Q: The target is a halobacterial output domain-containing protein, with the sequence MDQFCSIPANPEITESLSPIEFDGETDSFQATYDNTRDSTSLAIVSVVATALDRAPRSLTPLQSVIETDALDKLATESATGFGTCDNISFEYEGFTITVTSEDVIEANPIEGA
The starting minibinder is SHHGGEGYYEETAIEKIRHKGRTYFAVAIADLGADDDDDDAGYAPVRLFLFRQDKKNMLRMVGKDTPRVPKKDVSEIMLRYMLREFALYVLNQ

Backbone model:
């Protein structure tokens, strides 16, 4: 089975998300986005929906897992370089989600979930 | 500060707080464009959130509140003050 593939971003809900790539060494789905064009919350939903091959609206609402407005503000603060917050992580839809200060979203499947 | 384009105005603040060896992030979002009614004229809801940061940067929400504040009093400085008071309240329970 191929270890690496690139999955086109779902254009339905995001404007700036890169193709989603699976990295077999880190066992994660990864994409970049532009936090001035897409909210961090919508970018996360798009990555997870693509990784699961599901429509975004069929997922558990991200707001039920984390306060999305607060998450978006924290991610913006992290990216500006004034940040006191480096990476942001939480669990969603069977993944550990990490948003880095470089506008990278990583989704690692949770083993045994 | 910059706000969403759908007719809403907002003011925000973020504080990083160290308490008993743990790191917390506090976020305030004031909705200055909220509709007024006669009972709440001139007041804005201010959403306050407190997150604890665990190992590997996992965030857990540990506090949430939405006090109402006179719109004329809302500023980043006031929001930072409110966040510190809120965090003290939550963390000392």
């Amino acid at each position: 089975m191929d270890q690496f593939c690139s999955i086109p971003a779902n254009p339905e809900i995001t404007e700036s998300l890169s193709p989603i790539e699976f990295d077999g060494e880190t066992d994660s789905f990864q994409a970049t986005y532009d936090n001035t064009r897409d909210s961090t919350s919508l970018a996360i939903v798009s990555v997870v929906a693509t990784a699961l091959d599901r429509a975004p609206r069929s997922l558990t609402p991200l707001q039920s897992v984390i306060e999305t407005d607060a998450l978006d503000k924290l991610a913006t603060e992290s990216a500006t370089g004034f940040g006191t917050c480096d990476n942001i992580s939480f669990e969603y839809e069977g993944f550990t989600i990490t948003v880095t200060s470089e506008d990278v979203i990583e989704a690692n499947p949770i083993e045994g979930a | 500060s910059h706000h969403g384009g759908e007719g809403y105005y907002e003011e925000t603040a973020i504080e990083k707080i160290r308490h008993k060896g743990r790191t917390y992030f506090a976020v305030a979002i004031a909705d200055l464009g909220a509709d007024d009614d006669d009972d709440d004229a001139g007041y804005a809801p201010v959403r306050l959130f407190l997150f604890r940061q665990d190992k590997k940067n996992m965030l857990r929400m540990v506090g949430k509140d939405t006090p109402r504040v006179p719109k004329k009093d809302v500023s980043e400085i006031m929001l930072r003050y409110m966040l510190r008071e809120f965090a003290l309240y939550v963390l000392n329970q």

A: Every structure and binding outcome here is computed, with none measured.

Q: The first step makes two binder swaps, I14V and M61Q. Ile14 rests against the target's Lys73, Leu74 and Glu77, and Met61 against its Glu67. Is binding gained or reduced?

A: Gained, in the prediction, so this becomes the parent, the design that further swaps build on. Val14 meets the target's Glu77 and Phe82, while Gln61 only grazes Glu67. The shorter Val14 may fit better, but the swaps share the credit.

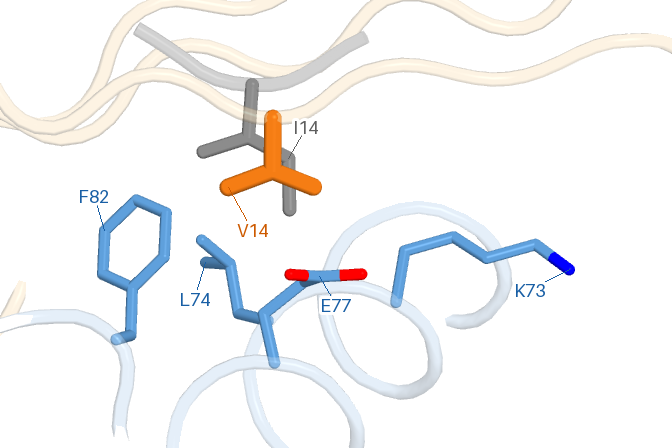
I14V near the target's Lys73, Leu74, Glu77 and Phe82, with the old side chain gray, the new one orange and target residues blue. Throughout, dashed lines are the polar contacts of just the one model drawn; the discussion ignores those that don't recur across predictions.

Q: The binder's Lys16 forms a salt bridge with the target's Asp86, while its Asp73 has no lasting contact. Would K16R with D73E disrupt binding?

A: No, predicted binding looks undisturbed, and the parent stays. Arg16 trades the bridge for packing on the target's Thr84 and a hydrogen bond to Gly83's backbone, perhaps an even exchange. The binder's Glu73 remains unengaged.

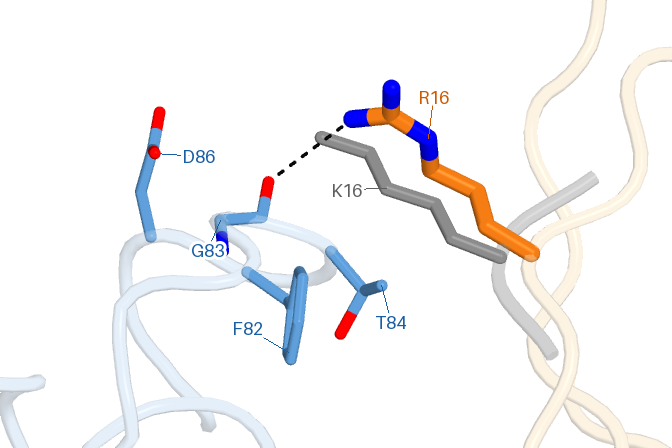
K16R near the target's Gly83, Thr84 and Asp86.

Q: Ile29 lies against the target's Asp69 and Lys73, and Phe49 against its Glu67 and Ala70. What happens with I29R and F49W?

A: Predicted binding deteriorates sharply. Arg29 hydrogen-bonds to the backbone of the target's Asp69, and Trp49 also reaches that residue. The target's Lys73 gains a hydrogen bond from the binder's Thr12 but loses its salt bridge to Glu10. The larger side chains may crowd the target's helix.

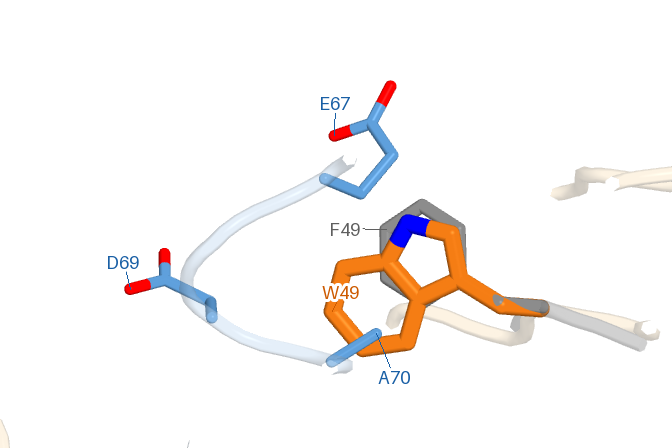
F49W near the target's Glu67, Asp69 and Ala70.

Q: The binder's Asp39 and Lys55 sit in loops without steady target contacts. With D39G and K55A, variant and parent bind about equally: true or false?

A: True, as modelled, and neither swap is kept. The replacements make no steady contacts either, which probably explains it.

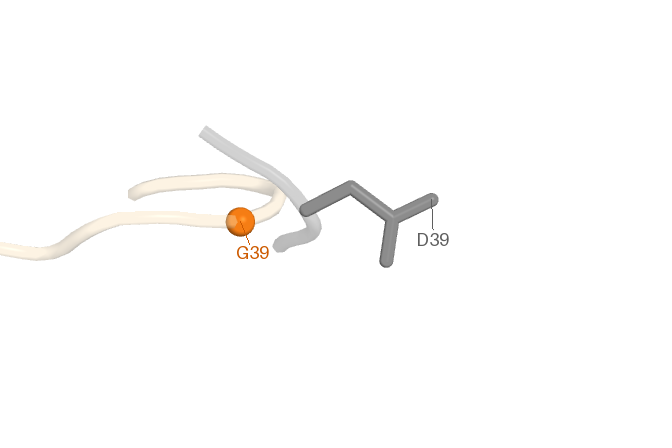
D39G, with no target residue close enough to draw.

Q: Val14 touches the target's Glu77 and Phe82. Asn57 touches its Asn87 and pairs backbones with Ser89. Is binding gained or reduced with V14I and N57G?

A: Neither; the prediction is level and the parent stands. Ile14 returns to the target's Lys73, Leu74 and Glu77. Gly57 loses the Asn87 contact but keeps the backbone hydrogen bond, which needs no side chain.

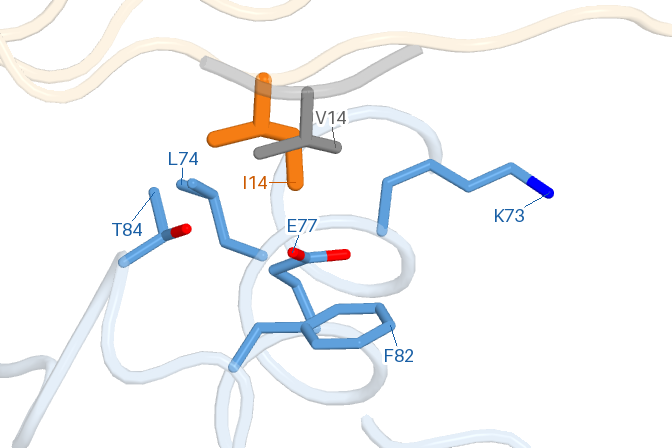
V14I near the target's Lys73, Leu74, Glu77 and Phe82.

Q: Now V14I comes with M58L and Q61M. Met58 lies across the target's Ser89, Phe90 and Glu91, and Gln61 skims its Glu67. Would these disrupt binding?

A: Yes, severely, by the prediction. Ile14 packs as in the previous step, Met61 finds no stable partner, and Leu58 reaches only the target's Ser89. The binder's Val27 also leaves the target's Lys73. Since Ile14 was just tolerated, losing methionine's long reach at 58 is a plausible cause.

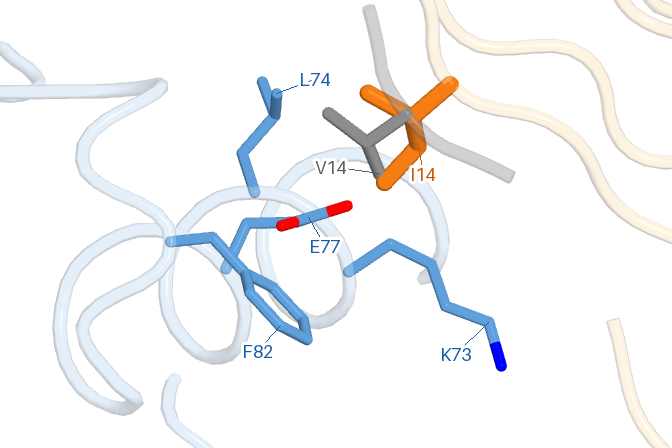
V14I near the target's Lys73, Leu74, Glu77 and Phe82.

Q: What happens with V14L, K16Y and F49R? The old residues touch the target's Glu77 and Phe82, its Asp86, and its Glu67 and Ala70, respectively.

A: Binding is expected to deteriorate greatly. The binder cannot be placed reliably, so no contacts explain the result. Putting a charge against the target's nonpolar Ala70 could contribute.

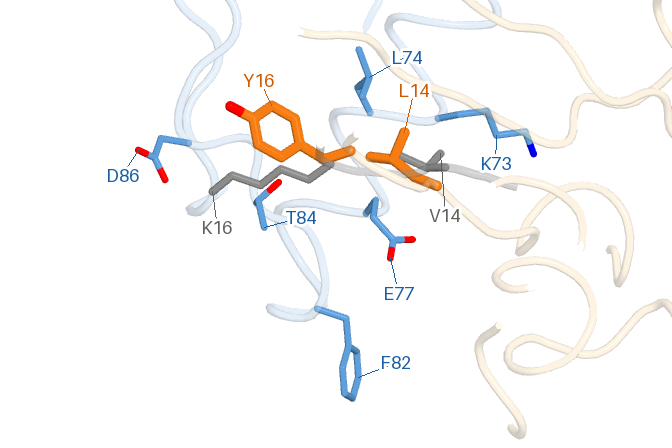
V14L and K16Y near the target's Glu77, Phe82, Thr84 and Asp86.

Q: Thr12 leans on the target's Lys73, Glu15 has no regular partner, and Phe49 covers the target's Glu67 and Ala70. T12I, E15I and F49V leave binding about equal: true or false?

A: False; predicted binding is far worse. Neither isoleucine holds a contact, though Val49 keeps both partners. The binder's Glu10 and Lys64 lose their salt bridges, while its Arg47 gains one to the target's Glu67. The face may settle differently without the ring.

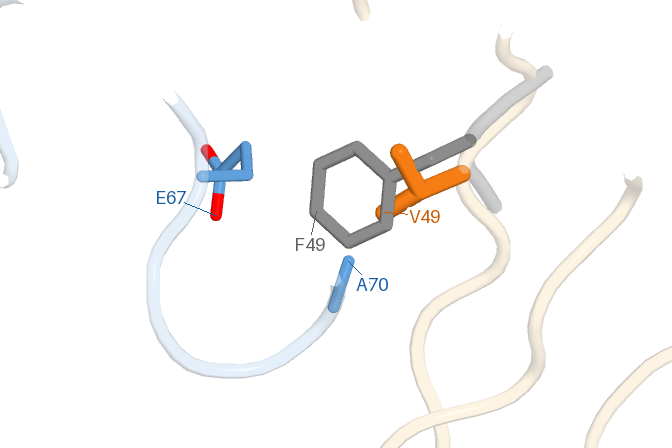
F49V near the target's Glu67 and Ala70.

Q: Is binding gained or reduced when those same Val14, Glu15 and Phe49 undergo V14R, E15R and F49N?

A: Greatly reduced, in the model. Arg14 still meets the target's Glu77 and Phe82, Asn49 its Glu67 and Ala70, and Arg15 nothing steadily, so contacts don't explain it. Every Phe49 replacement so far accompanies a large loss, suggesting its size and nonpolar ring matter, though none comes alone.

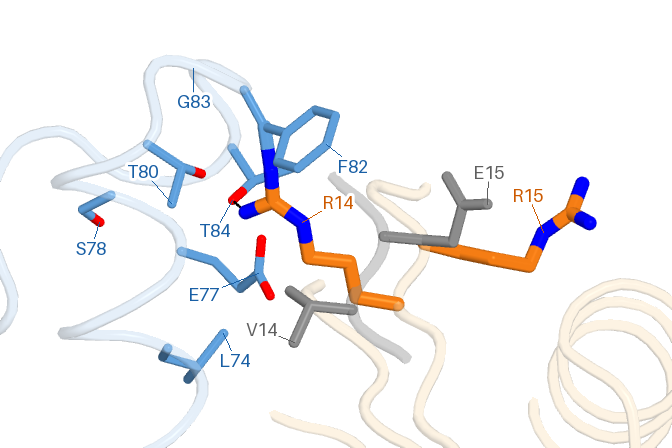
V14R and E15R near the target's Glu77, Phe82 and Thr84.

Q: Would V14N with N57S disrupt binding? Val14 still sits by the target's Glu77 and Phe82, and Asn57 by its Asn87 and Ser89.

A: Yes, predicted binding weakens. Ser57 preserves both contacts. Asn14 stays on the target's Glu77 and hydrogen-bonds to Lys73's backbone but leaves Phe82. Since position 57 tolerated glycine, the polar residue at 14 is the likelier cause.

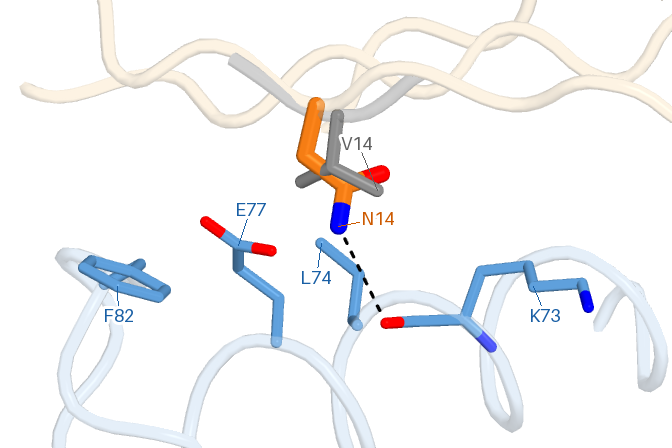
V14N near the target's Lys73, Glu77 and Phe82.

Q: The binder's His2 and Glu6 are loop residues with no steady contacts, while Phe25 touches the target's Leu74 and Phe82. What happens with H2P, E6A and F25L?

A: Binding probably improves, by the prediction, and all three swaps enter the parent. Leu25 nestles against the target's Leu74 and Cys85, while Pro2 and Ala6 remain unengaged. Leucine may suit this nonpolar patch better, although its effect isn't isolated.

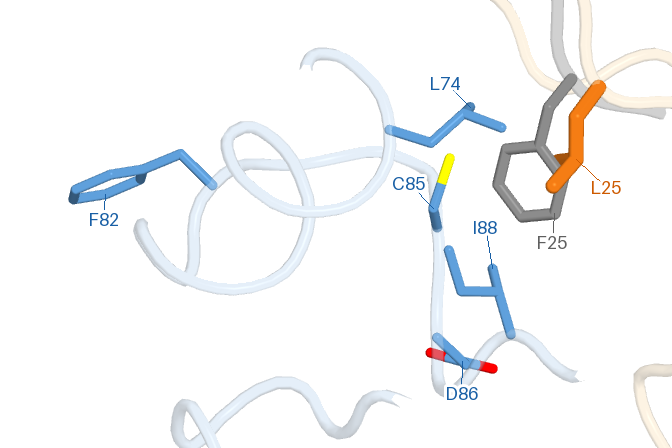
F25L near the target's Leu74, Phe82 and Cys85.

Q: Take that Leu25, plus Ile29 on the target's Asp69 and Lys73. With L25A and I29Y, binding stays about equal: true or false?

A: False; computed binding is worse. Ala25 keeps the target's Leu74 but loses Cys85. Tyr29 retains its partners, yet the binder's Arg47 loses its packing and salt bridge with the target's Asp69. Alanine may underfill one spot while tyrosine crowds another.

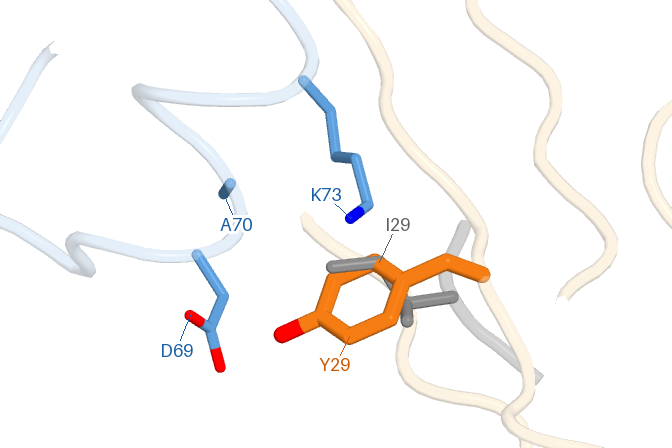
I29Y near the target's Asp69, Ala70 and Lys73.

Q: Leu25 covers the target's Leu74 and Cys85, Met58 spans its Ser89 to Glu91, and Lys64 bridges to its Glu67. Is binding gained or reduced with L25K, M58Q and K64A?

A: Reduced, as predicted. Lys25 gives up the target's Cys85 and bridges to Asp86, Gln58 holds only Ser89, and Ala64 loses the bridge. New backbone hydrogen bonds to the target's Ser89 apparently fail to compensate.

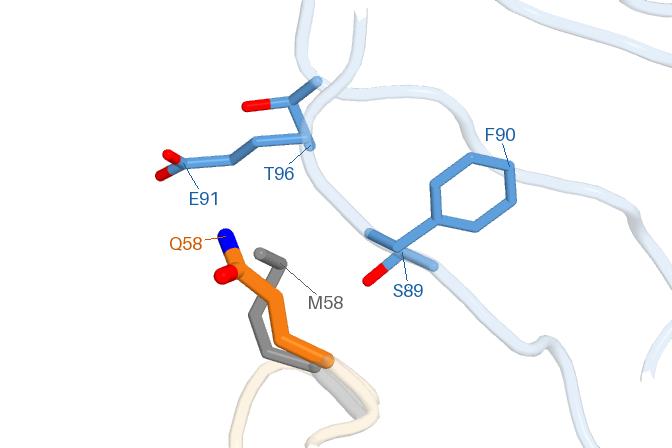
M58Q near the target's Ser89, Phe90 and Glu91.

Q: Val27 touches the target's Ala70, Lys73 and Leu74, while Arg47 both lies against and bridges to its Asp69. Would V27L with R47K disrupt binding?

A: Yes, the model has it weakening. Leu27 keeps all three partners, and Lys47 keeps the bridge but not the packing. Extra bulk at 27 or the loss of arginine's broad, flat tip could be responsible.

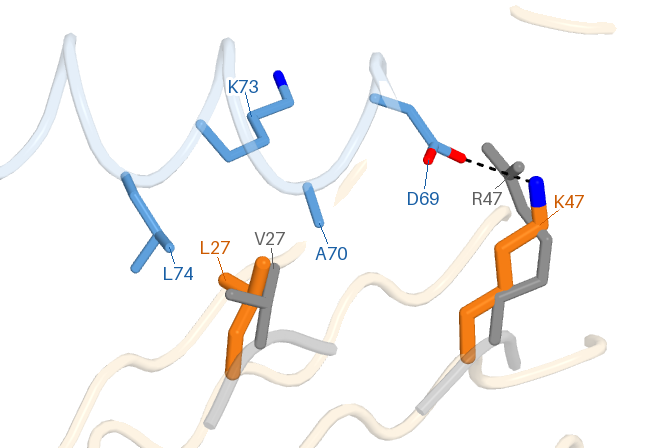
V27L and R47K near the target's Asp69, Ala70, Lys73 and Leu74.

Q: Lys16 meets the target's Thr84 and Asp86, Leu25 its Leu74 and Cys85, and Gln53 hydrogen-bonds to its Asn87 backbone. What happens with K16R, L25F and Q53L?

A: Predicted binding deteriorates. Arg16 keeps only the target's Thr84, Phe25 shifts to Thr84 and Cys85, and Leu53 disengages. The binder's Asn57 also loses its packing and backbone pairing. Arg16 was tolerated earlier, so suspicion falls on the other swaps.

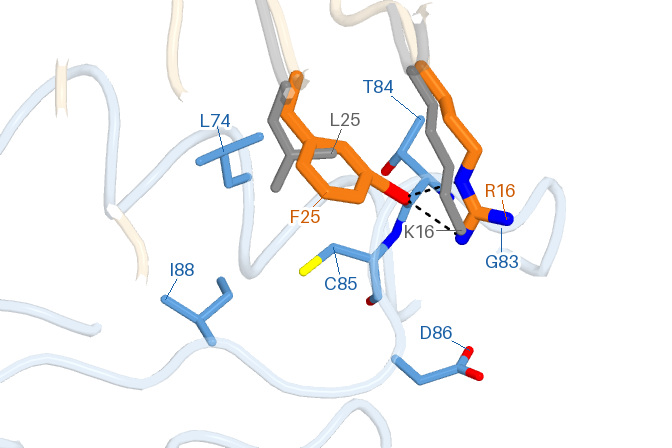
L25F and K16R near the target's Leu74, Thr84, Cys85 and Asp86.

Q: Gln53 holds the target's Asn87 backbone, and Gln61 brushes its Glu67. With Q53G and Q61H, binding is about equal: true or false?

A: False; the variant is predicted to bind far worse. His61 remains marginal and Gly53 loses the hydrogen bond, though the binder's Asn57 forms one to that backbone. Glutamine may be a useful anchor, and glycine may also loosen the strand.

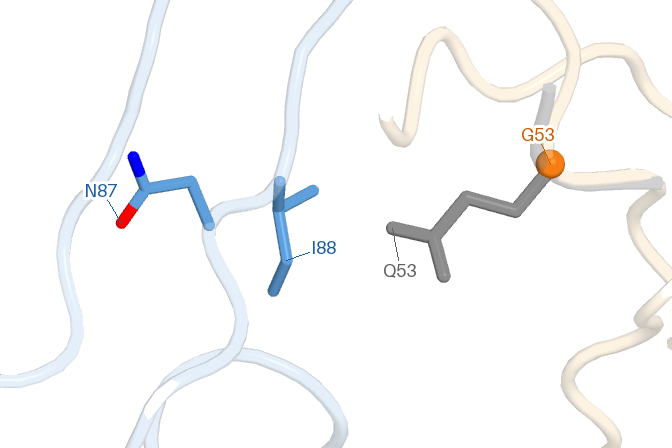
Q53G near the target's Asn87 and Ile88.

Q: Which design is best overall?

A: The one carrying H2P, E6A, I14V, F25L and M61Q. It has a confidently modelled interface and is predicted to bind far better than the start. Its sequence is SPHGGAGYYEETAVEKIRHKGRTYLAVAIADLGADDDDDDAGYAPVRLFLFRQDKKNMLRQVGKDTPRVPKKDVSEIMLRYMLREFALYVLNQ

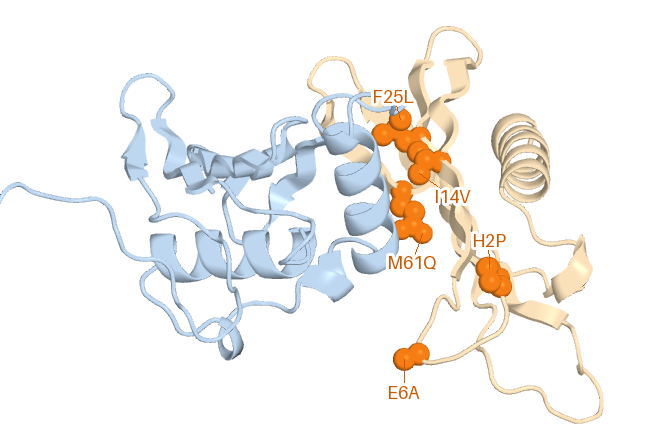
The whole final complex, with the target pale blue, the binder pale orange and side chains differing from the start as orange spheres.

Q: What does this target want from a binder?

A: The predictions favor a nonpolar sheet face against the target's helix around Ala70 and Leu74: valine or isoleucine at binder position 14, then Leu25, Val27, Ile29, Phe49 and the untested Phe51. Around it, the binder's Glu10, Lys16, Arg47 and Lys64 complement the target's Lys73, Asp86, Asp69 and Glu67, though arginine can serve at 16.

Along the target's strand, they favor backbone pairing from binder positions 57 and 59 to Ser89, a long nonpolar Met58, and Gln53's hydrogen bond to Asn87. They disfavor polar residues at 14 and 25, extra bulk at 27 and 29, and replacing Phe49, Gln53 or Met58. Because swaps always come in groups, each preference remains an inference.